# Substitutions in a minibinder against a Streptomyces histidine kinase

The target is a Streptomyces histidine kinase, possibly a single domain of it: MLTVLVLASIARAPRLIAQAESVSEVHVLSHTHDSTLALARARILLPDVFVIDLSAVFAPDSATVVHQARQVRPPCTVVVHADDHVIGVIAPDAAVAPASTDVQGGLDDTLRRLNGARS

The starting binder is: SISELIKEIKEHVKLAMVPIPASSEEEEKILKEIRKVNEGFAKSVEELLKRAGEFKSKEELEKEFEKIERNRYKKAREIYRKHRQ

Predicted complex (target, then binder):
């Protein structure tokens, strides 16, 4: 089972949660629109995946929130999402920030791929 | 350095113990169990740090801390599996 934490605006969270939970063996533990609370929850709940939707990242900037999410121990996979698609996936063992900004499809496809890679 | 690693370890424990509000009755039940896991984690780290002077290198201390982290992670996963049913 893949556990997920969602940081997204109030308006966008229901759709993202529905997309995530449409995937077999994926469970959203918690969601919030507050980046400070999301980071605190990541440090306490230890999700497998931390989804950061840019609709919710107000301050500090998105790069700072992603950087702080990557410092959670043990590290989780960070998924950066914008509009209706994933724009980045950062593995927990990545040495540096992602080099690619390629569109990687929807959140459900990304979570399906991540859960399949765990097999 | 070992002293810098000890500071980092203490910070991770501090952050794991921050109180957060539950947003639902189900989250409250999970948080109660997760807090017990995090308390055990903090206790294990406390015992490790009492022995910090026994380590020859930060790598030796880091390996022991990682064992404690893996145990914490395993316990958290067990909680989530129980509540998914």
């Amino acid at each position: 089972m893949l556990t997920v934490l969602v940081l997204a605006s109030i308006a966008r969270a229901p759709r993202l949660i529905a997309q995530a939970e449409s995937v077999s063996e994926v469970h959203v533990l918690s969601h919030t629109h507050d980046s400070t609370l999301a980071l605190a929850r990541a440090r306490i709940l230890l999700p497998d995946v931390f989804v950061i939707d840019l609709s919710a990242v107000f301050a500090p900037d998105s790069a700072t929130v992603v950087h702080q999410a990557r410092q959670v121990r043990p590290p989780c996979t960070v998924v950066v999402h914008a509009d209706d698609h994933v724009i980045g996936v950062i593995a927990p063992d990545a040495a540096v920030a992602p080099a690619s900004t390629d569109v990687q499809g929807g959140l459900d496809d990304t979570l399906r791929r991540l859960n399949g890679a765990r097999s | 350095s070992i002293s810098e690693l000890i500071k980092e370890i203490k910070e991770h424990v501090k952050l794991a113990m921050v109180p957060i509000p539950a947003s639902s009755e189900e989250e409250e039940k999970i948080l109660k169990e997760i807090r017990k896991v995090n308390e055990g984690f903090a206790k294990s780290v406390e015992e490790l740090l009492k022995r910090a002077g026994e380590f020859k290198s930060k790598e030796e201390l880091e390996k022991e801390f990682e064992k404690i982290e893996r145990n914490r992670y395993k316990k958290a996963r067990e909680i989530y599996r129980k509540h998914r049913q």

All structures and binding outcomes described here are computed predictions, not measurements.

## Contacts around the target helix

The first design changes binder Leu15 to Asp and Ile34 to Met. Leu15 rests against target Arg43, and Ile34 against target Ile44 and Leu45. In essence, the pair moves predicted binding nowhere, and the starting binder is retained. Asp15 forms a salt bridge with target Arg43 while Met34 loses target Ile44, so a gain and a loss may cancel.

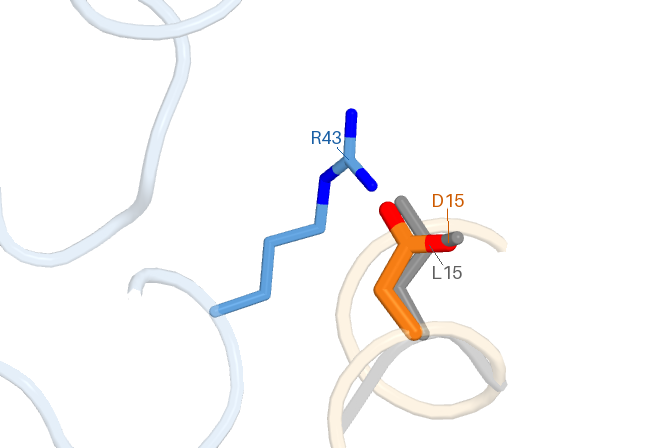
Leu15 to Asp is shown beside target Arg43, with the old side chain gray, the new one orange and target residues blue. In every panel, a dashed line is a polar contact in that particular model; a bond that most other predictions lack is treated as absent in the text.

Next, Ile20 to Val alters a loop residue lying on target Leu37, Arg41 and Ile44, and Tyr73 to Gln replaces a ring that touches target Pro74 and hydrogen-bonds to target Asp48. What this does to predicted binding is essentially nothing. Val20 keeps its partners and adds target Ala40, perhaps offsetting the hydrogen bond that Gln73 gives up.

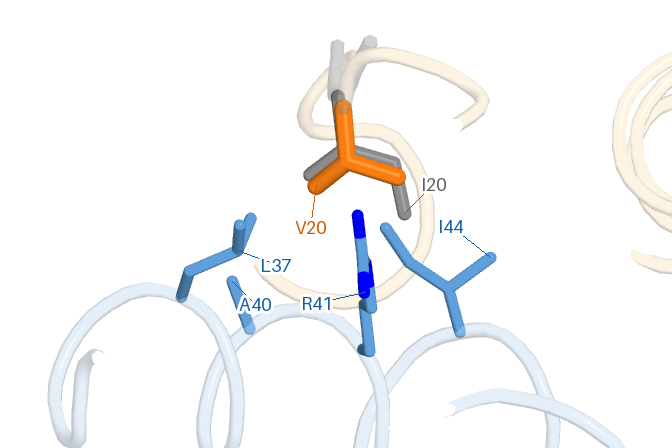
Ile20 to Val is shown with target Leu37, Ala40, Arg41 and Ile44.

Ile20 to Phe is paired with Arg77 to Lys, whose arginine binds target Asp48 and the backbone of target Leu46. The predicted outlook is negative. Phe20 trades target Leu37 for Leu45, and Lys77 keeps the salt bridge but lies near target Arg118. Either loop bulk or charge repulsion could be responsible.

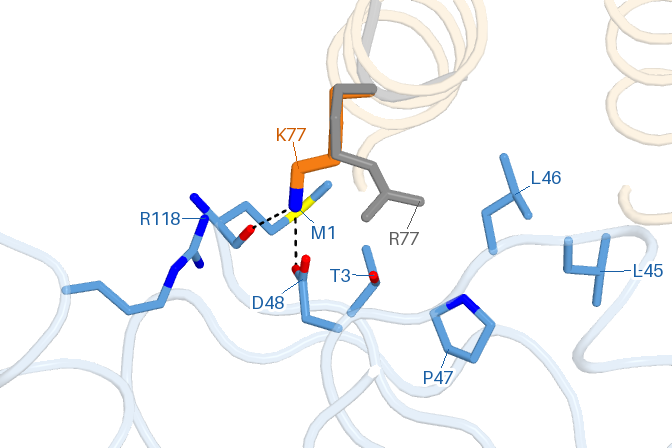
Arg77 to Lys is shown with target Met1, Leu46, Asp48 and Arg118.

Another design combines Leu15 to Met, Ser23 to Ala and Tyr80 to Leu. Ser23 grazes target Arg41, while Tyr80 covers target Thr3 and Leu29 and hydrogen-bonds to the target Leu45 backbone. Together they push predicted binding sharply downward. Leu80 preserves the packing but has no hydroxyl for that bond, a plausible cause that is not tested alone.

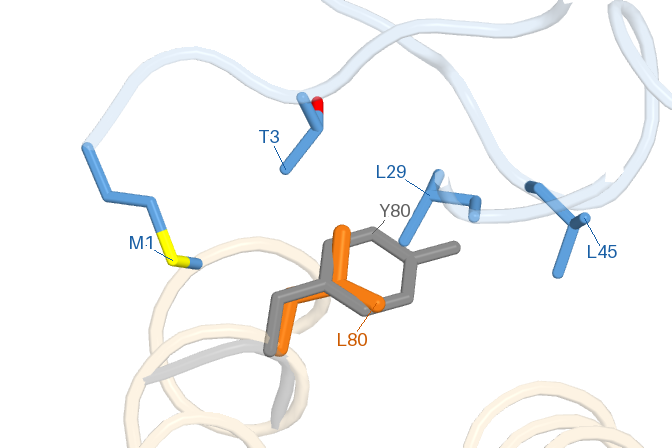
Tyr80 to Leu is shown with target Thr3, Leu29 and Leu45.

Leu15 to Ile comes with Glu27 to Ser, replacing a carboxylate that binds target Ser30 and Arg41. The modelled effect, relative to the best design so far, is a large reduction in binding. Ile15 still meets target Arg43, but Ser27 bonds to target His27 and the binder shifts, suggesting that the glutamate holds it in register.

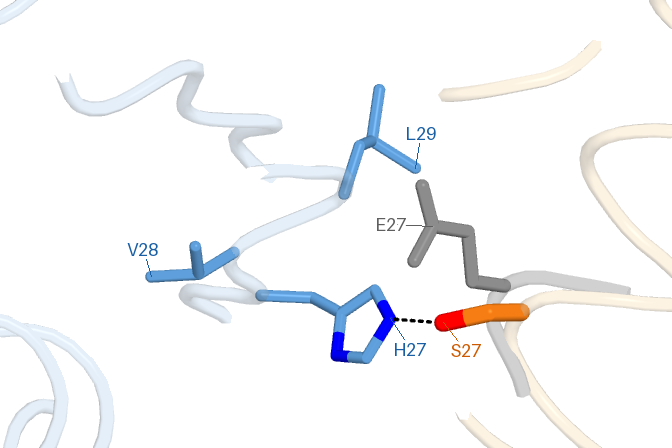
Glu27 to Ser is shown near target His27, Val28 and Leu29, with the old binder laid onto the new pose.

## The third helix and the target loops

Leu31 to Arg, Glu69 to Phe and Arg77 to Thr are made together. Leu31 skims target Ile44 and Leu45, and the other two form salt bridges with target Arg73 and Asp48, respectively. The predicted outlook is strongly negative. The binder cannot be placed reliably, so no contacts explain the result.

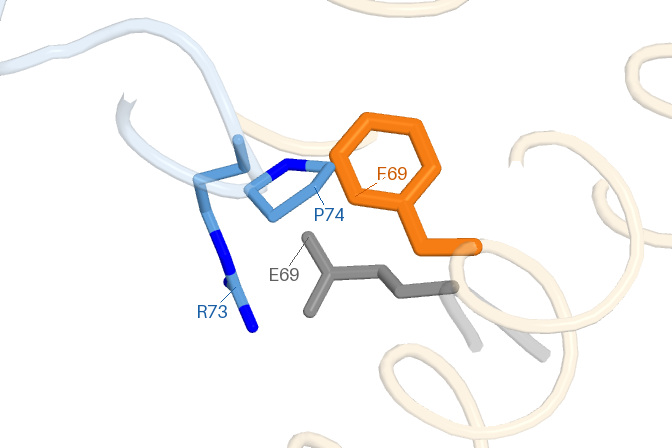
Glu69 to Phe is shown with target Arg73 and Pro74.

Ile34 to Leu accompanies Arg84 to Ala, which shortens a side chain lying along target Met1 and His27. These substitutions push predicted binding downward. Ala84 loses target His27, and target Ile44 loses both its packing with binder position 34 and its backbone bond to binder Asn38. Shape may therefore matter as well as hydrophobicity.

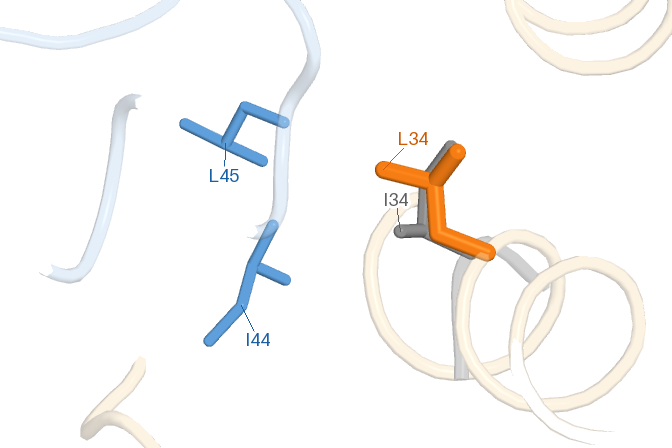
Ile34 to Leu is shown with target Ile44 and Leu45.

Leu15 to Gly, Glu69 to Ala and Tyr73 to Lys replace partners of target Arg43, Arg73 and Asp48, respectively. What they do to predicted binding is improve it, and all three are carried forward. Lys73 forms a salt bridge with target Asp48, bonds to the backbone of target Leu46 and Pro47, and lies against target Leu46 and Pro74. Gly15 and Ala69 make little contact, while binder Phe65 now meets target Arg73. A flexible amine seems well suited to this cluster of oxygens, though its contribution is not isolated.

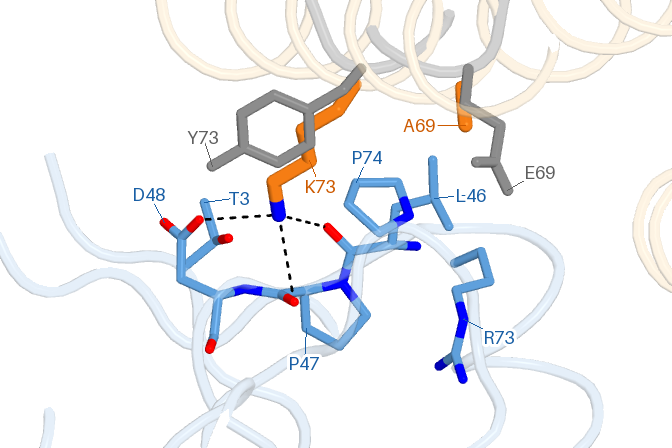
Tyr73 to Lys and Glu69 to Ala are shown with target Leu46, Pro47, Asp48, Arg73 and Pro74.

## The target helix and its neighbouring strand

On this background, Val18 to Ile, Ile20 to Phe and Leu31 to Asn alter residues around target Ile44, of which only Ile20 is in firm contact. The computed outlook is negative. Phe20 again exchanges target Leu37 for Leu45, and binder Ile34 loses both its partners, so the ring may be displacing it.

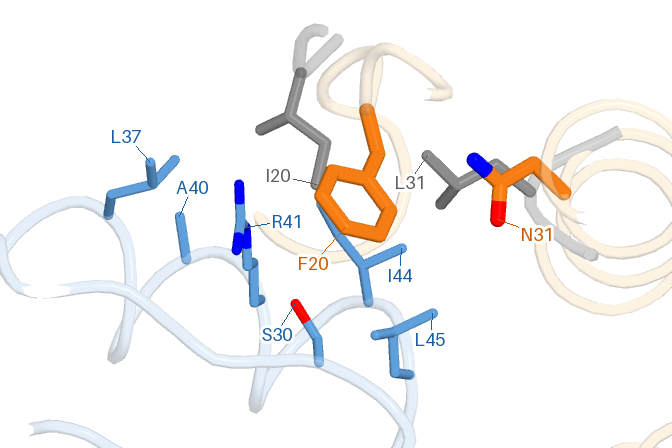
Ile20 to Phe and Leu31 to Asn are shown with target Leu37, Arg41, Ile44 and Leu45.

The next design changes Gly15 to Phe, at a position scarcely reaching target Arg43, and Arg84 to Tyr, beside target Met1 and His27. The pair pushes predicted binding upward, giving a new best design so far. Phe15 lies against target Arg43, Tyr84 spans target Met1, His27 and Leu29, and binder Tyr80 gains target Met1. Either ring, or both, may help by burying more surface.

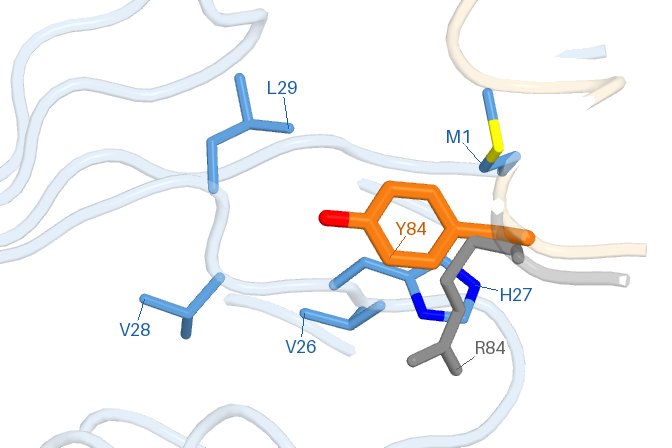
Arg84 to Tyr is shown with target Met1, His27 and Leu29.

Glu27 to Gly removes the side chain bound to target Ser30 and Arg41, and Phe65 to Leu replaces the ring on target Arg73. The expected effect is a large reduction in binding. Neither new residue holds a stable contact, and binder Ile20 leaves target Leu37, again consistent with an anchoring role for Glu27.

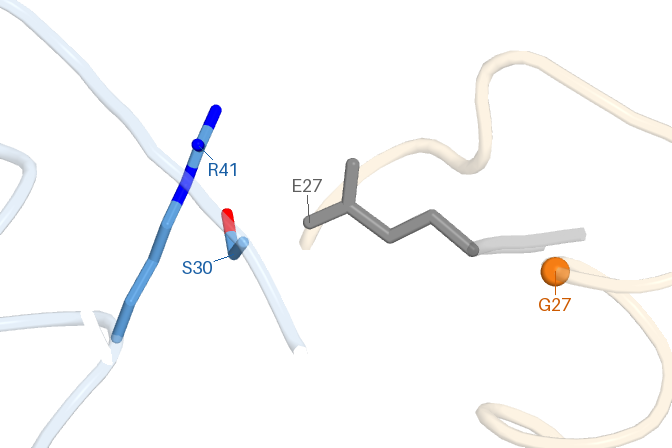
Glu27 to Gly is shown with target Ser30 and Arg41.

Ala16 to Tyr and Val18 to Leu, both at the fringe of target Ile44, join Tyr84 to Thr, which removes the ring over target Met1, His27 and Leu29. The predicted outlook is very poor. No dependable complex emerges, leaving the cause unresolved.

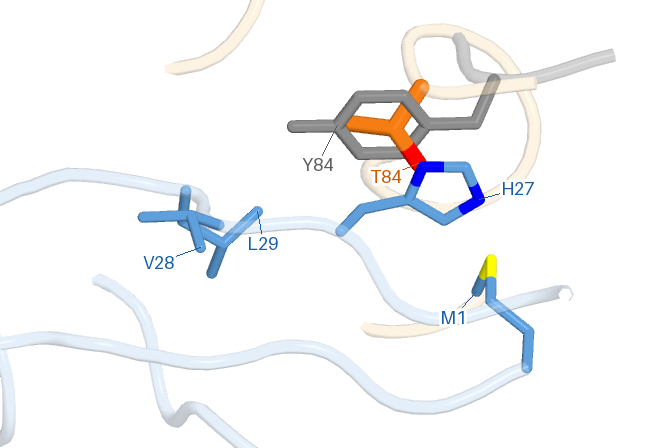
Tyr84 to Thr is shown near target Met1, His27 and Leu29, with the variant laid onto the earlier design's pose.

Ile34 to Arg puts a charge opposite target Ile44 and Leu45, and Ala69 to Gly deletes a methyl group now touching target Arg73. Overall, they push predicted binding downward. Arg34 bonds to the target Ile44 backbone but no longer packs against that residue, and target Arg73 loses binder positions 65 and 69. The lost packing probably outweighs the new bond.

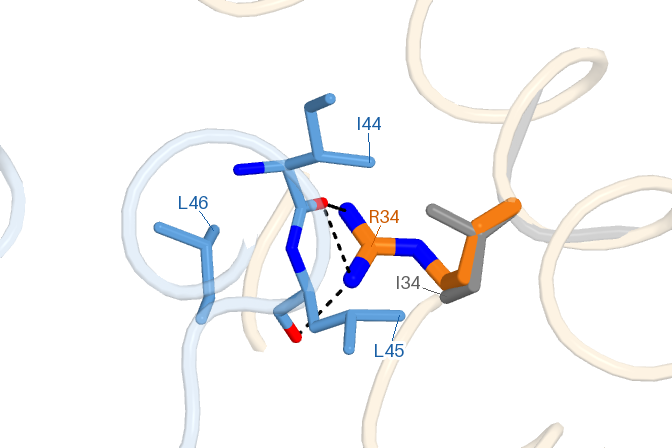
Ile34 to Arg is shown with target Ile44, Leu45 and Leu46.

Ile20 to Leu and Ile34 to Tyr replace both residues that clasp target Ile44, alongside Arg70 to Tyr at the edge of target Pro74. Their modelled effect is to weaken binding greatly. Leu20 loses target Leu37, Tyr34 loses target Ile44, and hydrogen bonds from binder Glu27 and Asn38 disappear. Tyr70 stays peripheral, so crowding by Tyr34 is a likelier explanation.

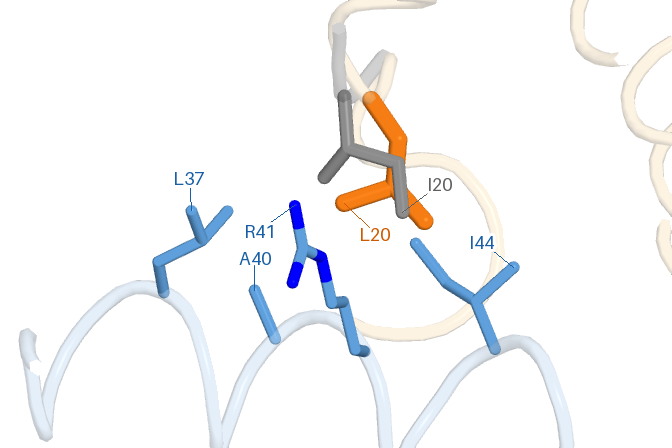
Ile20 to Leu is shown with target Leu37, Ala40, Arg41 and Ile44.

## The exposed target backbone and nearby charges

Ile20 to Leu recurs with Asn38 to Gln and Arg72 to Ile. Asn38 and Arg72 bond to the backbone of target Ile44 and Arg43, respectively. The computed outlook is strongly negative. Gln38 reaches both backbone sites, but Ile72 offers only packing, binder Ile34 loses its partners and binder Glu27 releases target Ser30. Rearranging these bonds may unseat the binder's second helix.

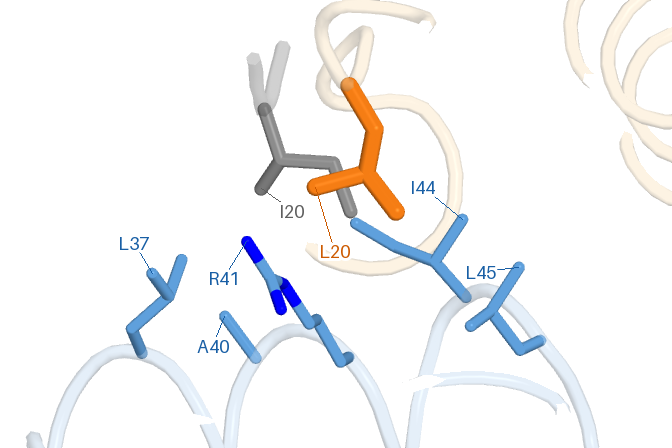
Ile20 to Leu is shown with target Leu37, Arg41, Ile44 and Leu45.

Ala69 to Trp enlarges the residue on target Arg73, while Lys73 to Tyr removes a salt bridge to target Asp48. The pair leaves predicted binding about where it stands and is not kept. Trp69 covers target Arg73 and Pro74, and Tyr73 bonds to target Asp48 and Arg118, perhaps balancing packing lost by binder Ile20, Phe65 and Tyr84.

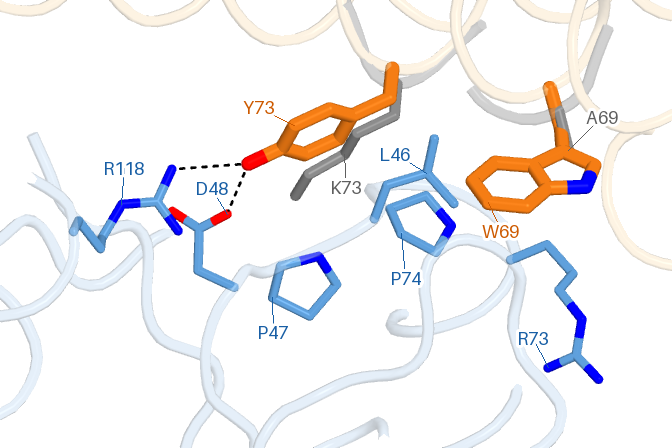
Lys73 to Tyr and Ala69 to Trp are shown with target Asp48, Arg73, Pro74 and Arg118.

Ile20 to Leu is then combined with Arg77 to Ile. Here Arg77 binds target Asp48 and the target Met1 backbone, close to target Arg118. What this design does to expected binding is essentially nothing. Leu20 loses target Leu37 and Ile77 hardly reaches the target. Relief of repulsion may compensate, especially with binder Lys73 still paired to target Asp48.

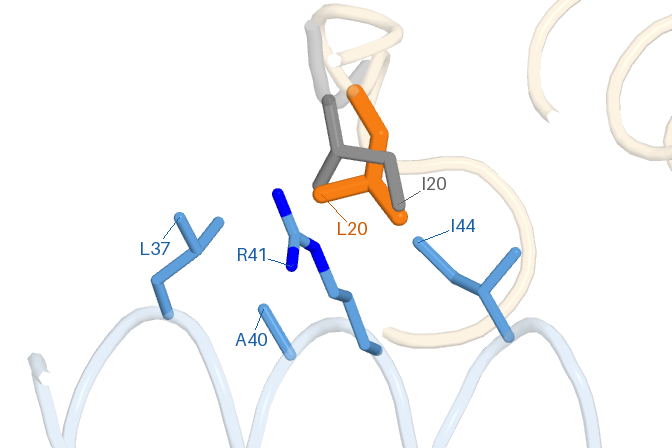
Ile20 to Leu is shown beside target Leu37, Ala40, Arg41 and Ile44.

Ile20 to Glu brings a charge to the contact with target Leu37, Arg41 and Ile44, and Arg72 to Gln shortens the donor to the target Arg43 backbone. The predicted outlook is markedly worse. Glu20 forms a salt bridge with target Arg41 but abandons its hydrophobic partners, Gln72 loses the backbone bond, and binder Ile34 disengages. The added ion pair apparently cannot repay these losses.

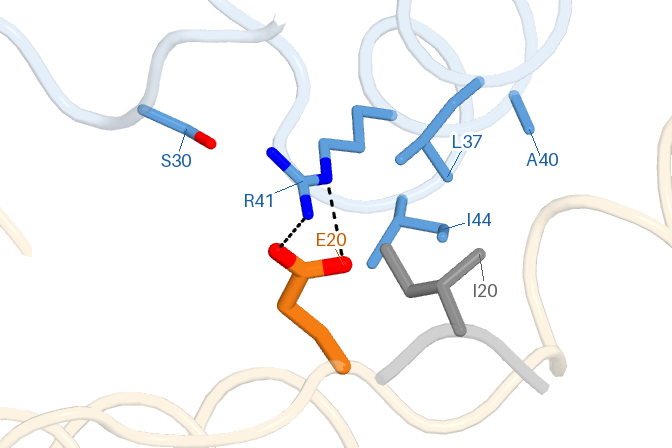
Ile20 to Glu is shown with target Leu37, Arg41 and Ile44.

Lys73 to Tyr, again opposite target Asp48, is paired with Arg81 to Glu, at a position just brushing target Met1. Predicted binding moves neither way, and the best design so far stands. Tyr73 bonds to target Asp48 and Arg118 while retaining the lysine's packing, and Glu81 settles against target Met1. Tyrosine thus appears a workable alternative to lysine.

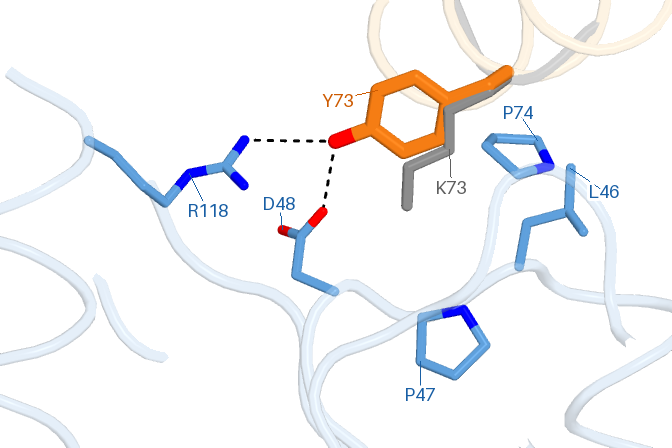
Lys73 to Tyr is shown with target Leu46, Asp48, Pro74 and Arg118.

## The whole interface

The best design overall carries Leu15 to Phe, Glu69 to Ala, Tyr73 to Lys and Arg84 to Tyr. Its interface is confidently modelled, and it is predicted to bind far better than the starting binder.

Its sequence is: SISELIKEIKEHVKFAMVPIPASSEEEEKILKEIRKVNEGFAKSVEELLKRAGEFKSKEELEKEFEKIARNRKKKAREIYRKHYQ

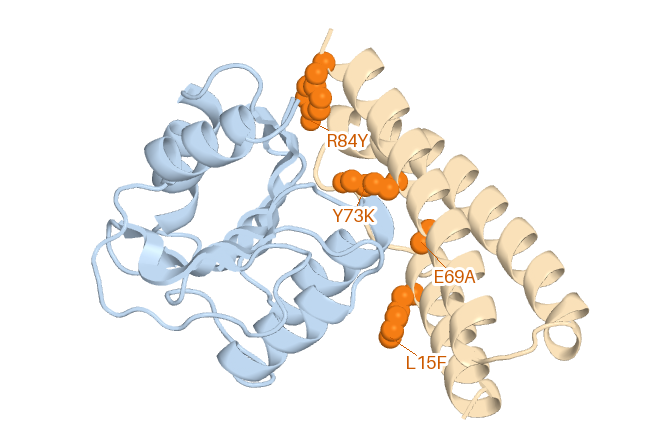
The final complex is shown with the target pale blue, the binder pale orange and side chains that differ from the start as orange spheres.

The predictions favor compact aliphatic residues at binder positions 20 and 34 against the target helix, with Glu27 holding target Ser30 and Arg41. They also favor hydrogen-bond donors to the target backbone (binder Asn38, Arg72 and Tyr80), lysine or tyrosine at position 73 facing target Asp48, and aromatic rings at positions 15, 65 and 84. Binder positions 69 and 77 tolerate change in some combinations. Because substitutions always come in groups, these assignments remain inferences. The changes to avoid are a ring or a charge at binder position 20 or 34, shortening at 27 or 84, and removal of the groups that bond to the target backbone at Arg43, Ile44 and Leu45.